The target was the large polyvalent protein associated domain-containing protein from Erwiniaceae.

Target sequence: MIQRSQGRQVVSHIRKDLKIEFPGVKFSVKKQSIDSISINWTNGPTEKEVRRIIVKYSSDFVEIKYIFTDRHYSDVMKRKAVEMIIRKFGRYLDGEEITLERFNKGELYHVGQVYFRHGQGVQGEIKATLENMKE

Starting nanobody, numbered sequentially along the chain: QVQLQESGGGLVQAGGSLRLSCAASGSISSFKVVGWYRQAPGKQRELVAHSTSDGSKNYADSVKGRFTISRDNAKNTVYLQMNSLKPEDTAVYYCNAAKPVDEIIYTRYWGQGTQVTVSS

Predicted complex (target, then binder):
């Protein structure tokens, strides 16, 4: 019988908690290195929502120094965020067309900068919209 | 919000070297962890190297002794020096930066990737 390391026990516990709290969401929870855990999912809950569930393990991670959360977005969800921005500001802003293809290429940073205090233009606004969207 | 953009990929013969660069739109010194990941066709993205702001570095076993991660805070740039390249190093390489959001929990920012192809 193989005795688990503390890090593998923590991975298993995180995986179970996330399944209980977000049962329809597929999470990848893996040790990425000797001192880090990587948590990946697509769409689903926000990173803030996931953080609230897993923060209780921070004090239990003696050998783990880093827990990385990475939320990914499907094209469907990205298109919804782009459409929300288009409804608010129009398909064109500063003479530049706002499209999913341009968002995916990172081409919208210079667009609409006078409207957005973060300095990242429409690109940043779409990212912020995605970060707050739930599935 | 931060944008990361990789460069320096390309086609290289086995045994050769490449230096990847990752330019950040914001101050890279605000990120506690920076790293390089790679993804070969049909495979999952895997850690290649990461570096913490205190100078600690970690490498995947498959690249130890051949690859070196570094950062230049003044240029807001992260580097990956790749020496003694092998065909199995062929992949899209992604830059990554992470900052803490709660205790040991970090959020990550990714670049769009740069292709490295190592021919035999």
């Amino acid at each position: 019988m193989i005795q688990r390391s503390q890090g593998r026990q923590v991975v298993s516990h995180i995986r179970k908690d996330l399944k209980i709290e977000f049962p329809g969401v597929k999470f990848s929870v893996k040790k990425q290195s000797i001192d880090s855990i990587s948590i990946n999912w697509t769409n689903g809950p926000t990173e803030k929502e996931v953080r609230r569930i897993i923060v209780k393990y921070s004090s239990d991670f003696v050998e783990i120094k880093y827990i990385f959360t990475d939320r990914h977005y499907s094209d469907v969800m990205k298109r919804k965020a782009v459409e929300m921005i288009i409804r608010k500001f129009g398909r064109y802003l500063d003479g530049e067309e706002i499209t999913l293809e341009r968002f995916n290429k990172g081409e919208l940073y210079h667009v609409g900068q006078v409207y957005f205090r973060h300095g990242q233009g429409v690109q940043g606004e779409i990212k912020a919209t995605l970060e707050n969207m739930k599935e | 919000q931060v944008q990361l953009q990789e460069s320096g990929g390309g086609l290289v013969q086995a045994g050769g070297s490449l230096r990847l660069s990752c330019a950040a739109s914001g101050s890279i010194s605000s990120f506690k962890v920076v790293g390089w990941y790679r993804q070969a066709p049909g495979k999952q993205r895997e850690l290649v190297a990461h570096s913490t702001s205190d100078g600690s570095k970690n490498y995947a076993d498959s690249v130890k002794g051949r690859f070196t991660i570094s950062r230049d805070n003044a240029k807001n740039t992260v580097y990956l020096q790749m020496n003694s390249l092998k065909p199995e190093d062929t992949a899209v390489y992604y830059c990554n930066a992470a900052k803490p959001v709660d205790e040991i929990i970090y959020t990550r920012y990714w670049g769009q990737g740069t292709q490295v192809t190592v021919s035999s």

All structures and binding outcomes here were computed, not measured.

The first mutant, carrying p.Asp102Asn, p.Glu103Tyr and p.Arg108Lys in the binder's CDR3, came out level with the starting design in the prediction. Arg108 had hydrogen-bonded to target Gln32 and Ser38 and formed a salt bridge with Asp70. Lysine lost these but still rested on target Phe68 and Asp70, and paired its backbone with Thr69. Asn102 only grazed the target, while Tyr103 reached target Ser59 as well as Ser58. Gains and losses may have cancelled, and the starting design remained the current lead.

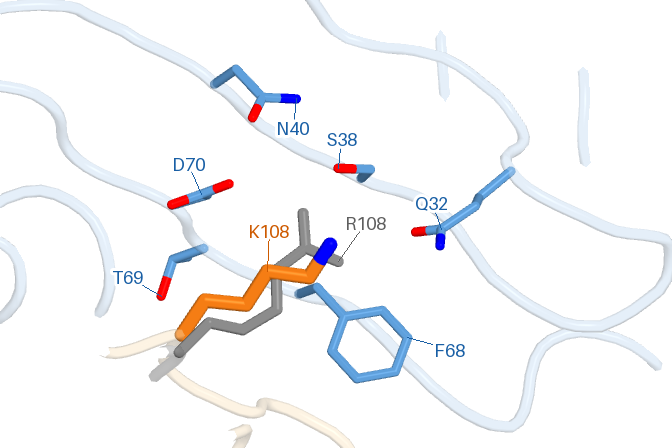
Binder edit p.Arg108Lys near target Gln32, Ser38, Phe68 and Asp70, with the old side chain gray, the new one orange and target residues blue. The close-ups each come from a single predicted structure, whose polar contacts are dashed; the text counts only contacts that most of the models share.

With p.Glu103Asp and p.Tyr106Phe, the prediction was essentially unchanged, and neither edit was kept. Asp103 added a hydrogen bond to target Ser58. Like the tyrosine, Phe106 lay against target Tyr66 and Phe68 and paired its backbone with Ile67 and Thr69 on that strand, suggesting that the hydroxyl was dispensable.

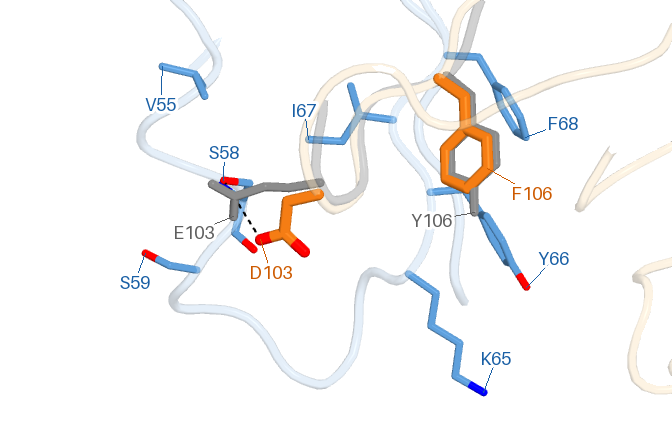
Edits p.Tyr106Phe and p.Glu103Asp with target Ser58, Tyr66, Ile67 and Phe68.

Combining p.Ala98Arg and p.Ile104Ser put the mutant far behind in the prediction. No reliable pose emerged. In the current lead, the binder's Ala98 touched target Phe68, and its Ile104 nestled among target Ser58, Ile64, Lys65 and Ile67. Arginine may have crowded the first site, or serine left the second underfilled.

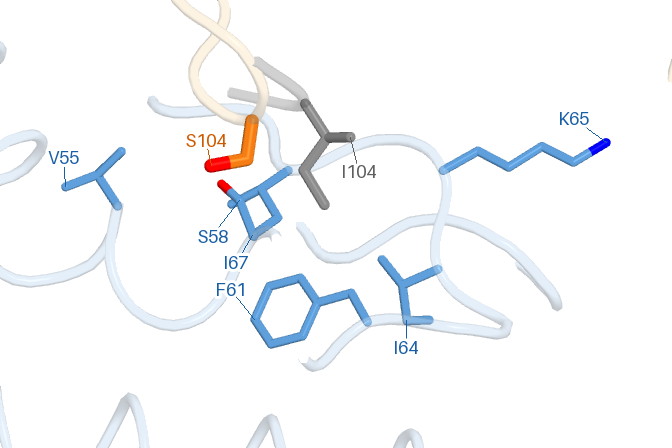
Edit p.Ile104Ser, laid onto the earlier pose, with target Ser58, Phe61, Ile64 and Ile67.

The mutant with p.Ile104Val, p.Tyr106Asp and p.Thr107Ile also came out far behind, with no dependable placement. Valine shortened the binder's side chain at 104, aspartate put a charge where a ring had met target Tyr66 and Phe68, and isoleucine could not make Thr107's hydrogen bond to target Glu47. Any of these could have contributed.

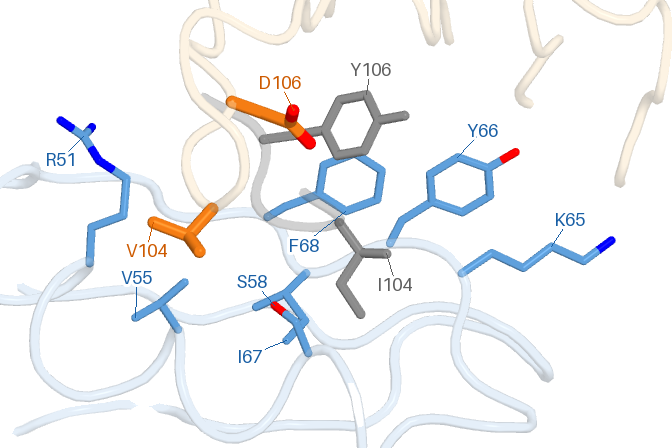
Edits p.Ile104Val and p.Tyr106Asp, laid onto the earlier pose, with target Ser58, Tyr66, Ile67 and Phe68.

For p.Tyr106Ser, p.Thr107Ser and p.Arg108Lys together, the prediction fell far behind the current lead. The pose was too uncertain to read. Lys108 had been tolerated earlier and Ser107 retained a hydroxyl, so losing the binder's ring at 106 seemed the likeliest cause.

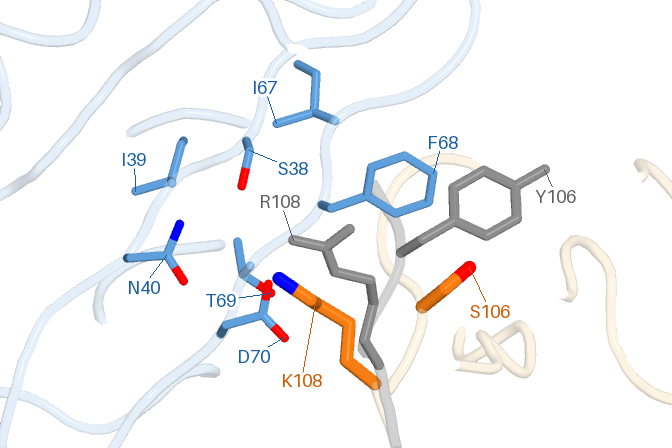
Edits p.Arg108Lys and p.Tyr106Ser, laid onto the earlier pose, with target Ile67, Phe68, Thr69 and Asp70.

Edits p.Ile105Leu and p.Tyr106His left the mutant far behind as well. Again the binder had no trustworthy position. Its Ile105 had sat against target helix residues Arg51, Ile54 and Val55, where leucine's different branching may have fitted poorly. Alternatively, histidine may have been too small and polar for target Tyr66 and Phe68.

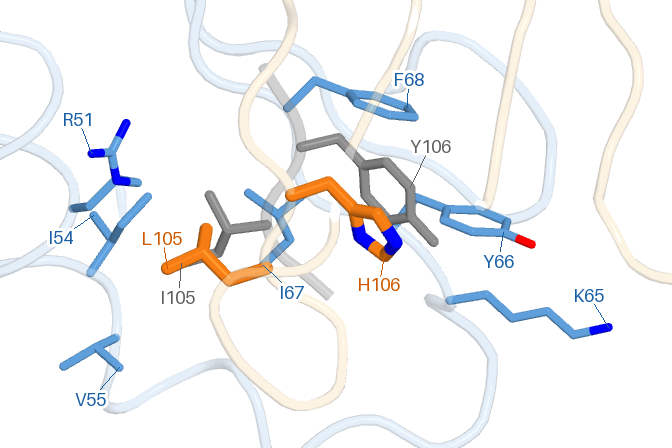
Edits p.Tyr106His and p.Ile105Leu with target Arg51, Ile54, Val55, Tyr66 and Phe68.

Pairing p.Thr52His in CDR2 with p.Thr107Tyr gave a mutant that came out behind in the prediction. His52 touched target Tyr66, as threonine had. Tyr107 traded the hydrogen bond to target Glu47 for one to Glu131, while still leaning on Glu47. The neighbouring Tyr106 lost a backbone hydrogen bond to target Thr69, so the extra bulk may have disturbed the strand pairing.

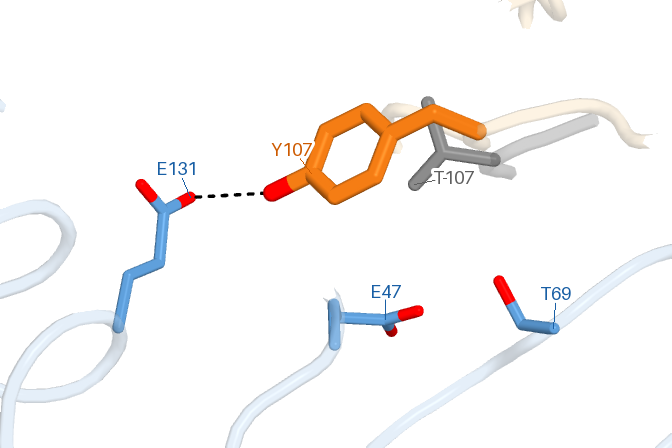
Edit p.Thr107Tyr with target Glu47, Thr69 and Glu131.

A mutant bearing p.His50Phe, p.Tyr106Arg and p.Thr107Pro finished behind the current lead. The binder shifted. Arg106 abandoned the target strand for salt bridges with Glu47 and Glu131, which brought it close to the target's like-charged Arg51. Phe50 settled on target Tyr66 and Phe68, where histidine had only brushed Gln32 and Ser33, and Pro107 made little contact. Proline lacks a backbone NH, and the new contacts apparently did not replace the lost backbone pairing.

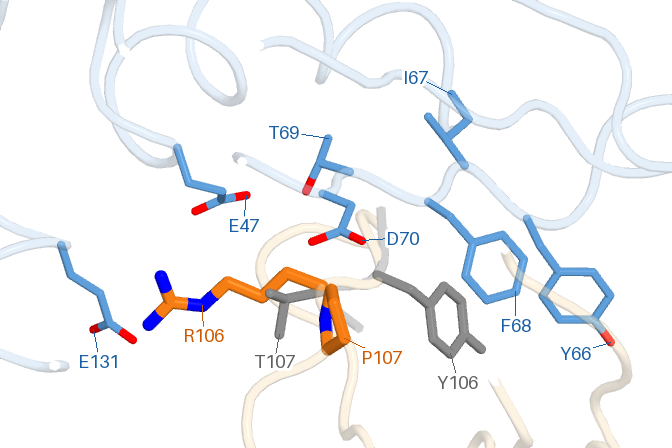
Edits p.Tyr106Arg and p.Thr107Pro with target Glu47, Tyr66, Phe68 and Glu131.

With p.Thr52Trp and p.Arg108Asn, the design came out behind in the prediction. Trp52 extended from target Tyr66 to Phe68. Asn108 bonded to the backbone of target Thr69 but gave up arginine's polar partners and its contact with Phe68. Asparagine may have been too short to cover that ring, though the bulky tryptophan could also have been responsible.

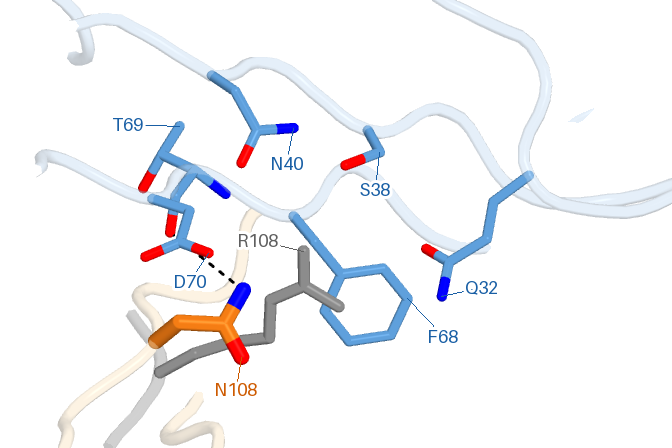
Edit p.Arg108Asn with target Gln32, Ser38, Phe68, Thr69 and Asp70.

Edits p.Val33Ile in CDR1 and p.Asp102Leu brought the mutant out ahead in the prediction, and it became the current lead. Both positions kept their partners: target Tyr66 and Phe68 for Ile33, and Arg51 and Val55 for Leu102. A slightly larger hydrocarbon may have fitted the rings better, or removing a charge beside target Val55 may have helped. The gain came although the binder's Leu47 and Thr52 lost their target contacts.

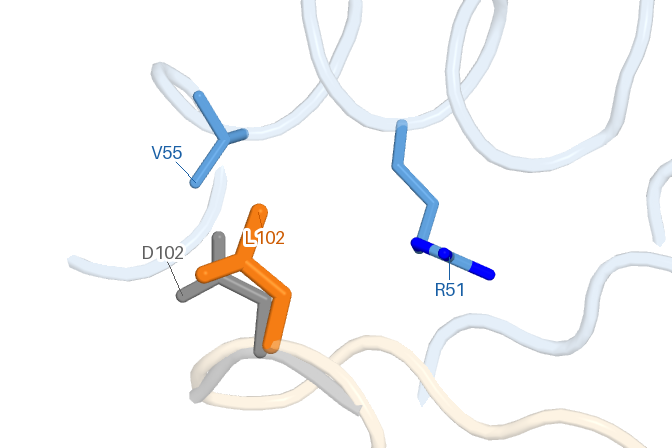
Edit p.Asp102Leu with target Arg51 and Val55.

The combination of p.Ile104Lys and p.Tyr106Gly dropped far behind the new lead. Both residues still paired their backbones with the target strand. However, Lys104 lost target Ile64 and the packing against Ile67, and Gly106 had nothing to lay on Tyr66 and Phe68. Backbone pairing without the nonpolar packing appeared insufficient.

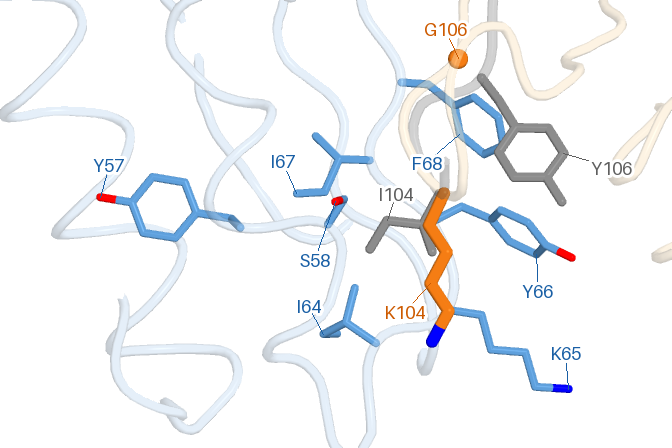
Edits p.Ile104Lys and p.Tyr106Gly with target Ile64, Tyr66, Ile67 and Phe68.

The prediction put the mutant with p.Glu103Pro and p.Arg108Leu ahead, and both edits were carried forward. Pro103 replaced glutamate's packing on target Ser58 with a backbone hydrogen bond and may have stiffened the loop. Leu108 shed arginine's side-chain hydrogen bonds and salt bridge, yet stayed on target Phe68 and Asp70 and paired its backbone with Thr69. The salt bridge therefore looked optional.

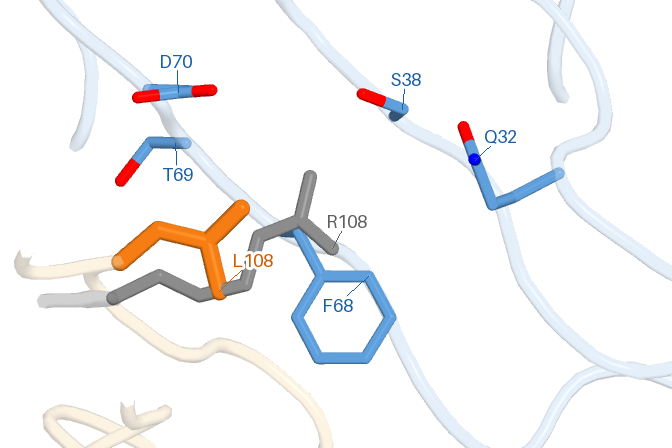
Edit p.Arg108Leu with target Gln32, Ser38, Phe68, Thr69 and Asp70.

Adding p.Asn58Lys in CDR2 and p.Val101Tyr moved the design ahead again, making this mutant the current lead. Binder position 58 had no stable target contact before or after. Tyr101 lay against target Arg51, as valine had, and an aromatic ring can suit arginine's flat, charged end. The binder's Thr107 also gained hydrogen bonds to target Arg51 and Thr69. Tyrosine was the more plausible contributor, but was not tested alone.

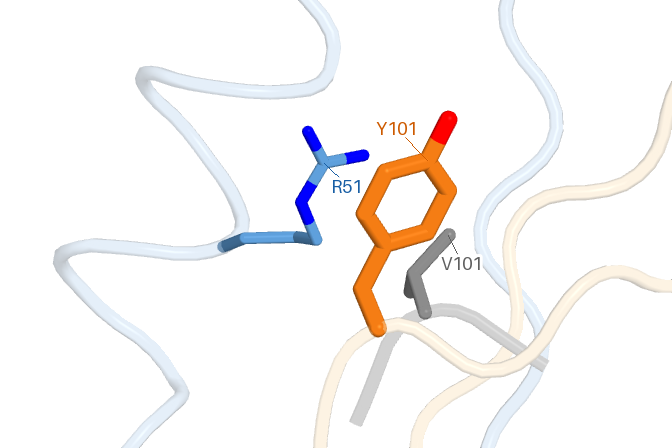
Edit p.Val101Tyr with target Arg51.

The mutant carrying p.Tyr106Asp and p.Tyr109Lys came out far behind in the prediction. It could not be placed with confidence. The binder's Tyr109 had only skimmed target Glu131, so suspicion fell mainly on exchanging the well-packed ring at 106 for a short, charged group.

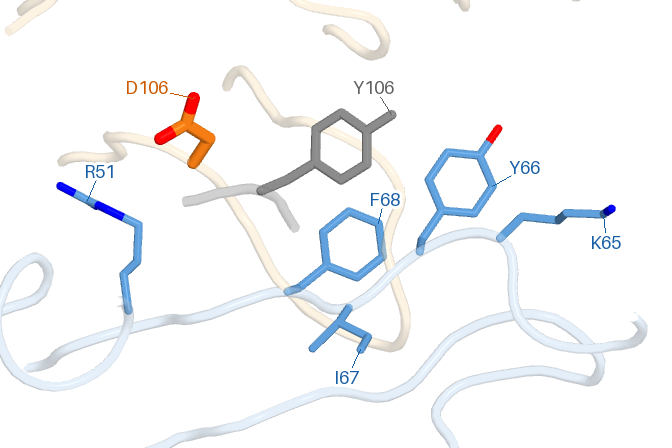
Edit p.Tyr106Asp, laid onto the earlier pose, with target Tyr66, Ile67 and Phe68.

Together, p.Tyr101Glu, p.Tyr106Leu and p.Leu108Asn ended up behind the current lead. Glu101 touched target Arg51 without forming a salt bridge. Leu106 kept target Tyr66, Phe68 and the backbone pairing, so a nonpolar side chain may have partly stood in for the ring. Asn108 lost target Phe68, as it had before.

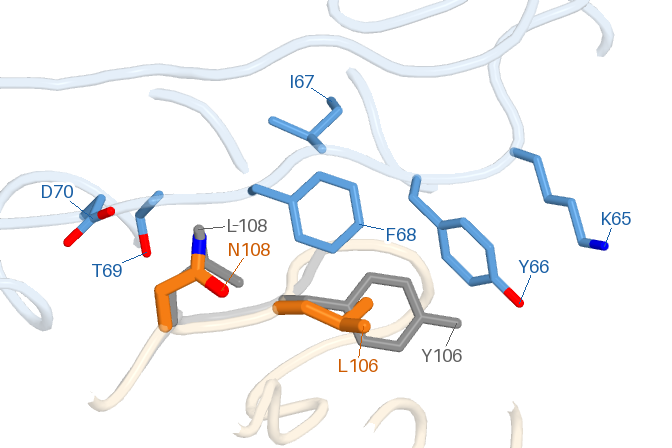
Edits p.Tyr106Leu and p.Leu108Asn with target Tyr66, Phe68, Thr69 and Asp70.

With p.Ile104His and p.Leu108Gln, the mutant landed far behind in the prediction. His104 hydrogen-bonded to the backbone of target Lys65 but no longer packed against Phe61 or Ile67. Gln108 held target Phe68 and lost Asp70. Since position 108 had accepted both charged and nonpolar residues, the polar ring at 104 was the likelier problem.

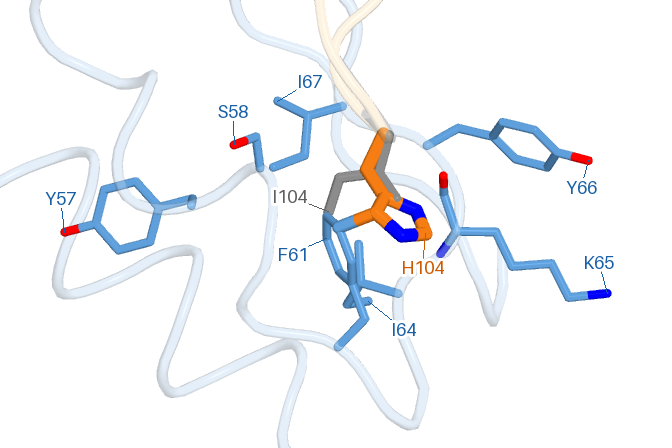
Edit p.Ile104His with target Ser58, Phe61, Lys65 and Ile67.

Edits p.Lys32Tyr in CDR1, p.Leu102Gly and p.Leu108Arg came out ahead in the prediction and formed the new current lead. Tyr32 and Gly102 made no lasting target contact, whereas their predecessors had touched target Tyr66 and Val55, respectively. The restored Arg108 made the same contacts as leucine, without its original salt bridge. Elsewhere, the binder's Ile104 regained target Ser58 and its Gln112 bonded to the backbone of target Phe103, but the contacts did not clearly explain the gain.

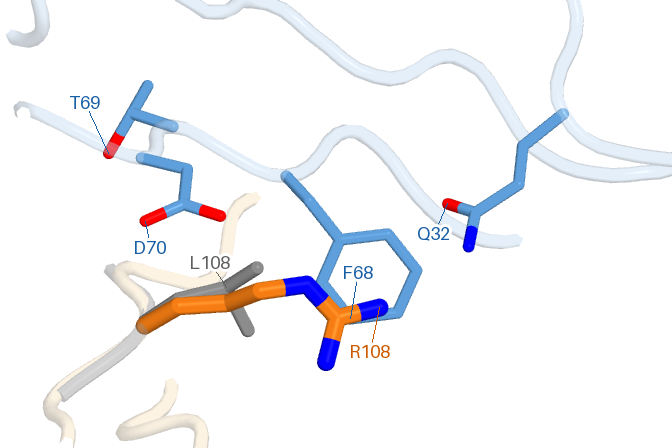
Edit p.Leu108Arg with target Gln32, Phe68, Thr69 and Asp70.

A mutant with p.Tyr101Gly, p.Pro103Leu and p.Ile104Leu fell far behind in the prediction. Gly101 offered target Arg51 a backbone hydrogen bond in place of a ring, and Leu103 stayed on target Ser58, adding a backbone bond. Leu104 lost its packing on target Phe61 and Ile67, hinting that isoleucine's shape mattered, although the other edits could also have hurt by loosening the loop.

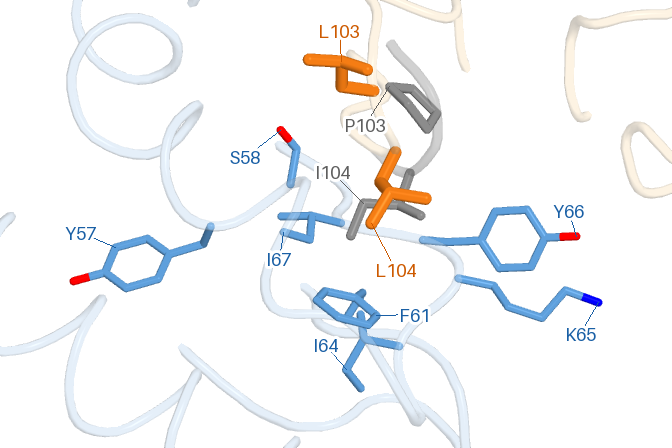
Edits p.Ile104Leu and p.Pro103Leu with target Ser58, Phe61, Lys65 and Ile67.

The best design overall carried p.Lys32Tyr, p.Val33Ile, p.Asn58Lys, p.Val101Tyr, p.Asp102Gly and p.Glu103Pro. It came out far ahead of the start in the prediction, with a confidently modelled interface.

Final sequence: QVQLQESGGGLVQAGGSLRLSCAASGSISSFYIVGWYRQAPGKQRELVAHSTSDGSKKYADSVKGRFTISRDNAKNTVYLQMNSLKPEDTAVYYCNAAKPYGPIIYTRYWGQGTQVTVSS

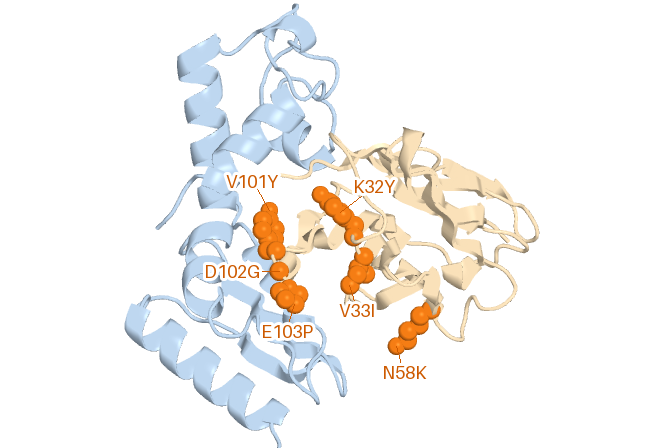
The whole final complex, with the target pale blue, the binder pale orange and the side chains that differ from the start as orange spheres.

The predictions favored a CDR3 that paired its backbone with target Ile67 and Thr69 through binder positions 104, 106 and 108, supported by close side-chain packing. They favored isoleucine at 104, against target Phe61 and Ile67, and tyrosine or phenylalanine at 106, against target Tyr66 and Phe68. Every mutant that replaced Ile104 fell far behind, and every one with something other than those rings at 106 lost ground, though always alongside other edits. The best design also kept Ile105 on the target helix and Thr107 bonded to target Arg51 and Thr69, with Ile33 and Ala98 meeting target Phe68.

At binder position 108, the predictions favored a side chain that reached both target Phe68 and Asp70, as arginine, lysine and leucine did, with no need for a salt bridge. Tyr101 and Pro103 arrived in improved mutants, and position 102 accepted both leucine and glycine. The changes to avoid were small or polar replacements at 104 and 106, reshaping Ile104, and trading nonpolar packing or strand pairing for new polar contacts.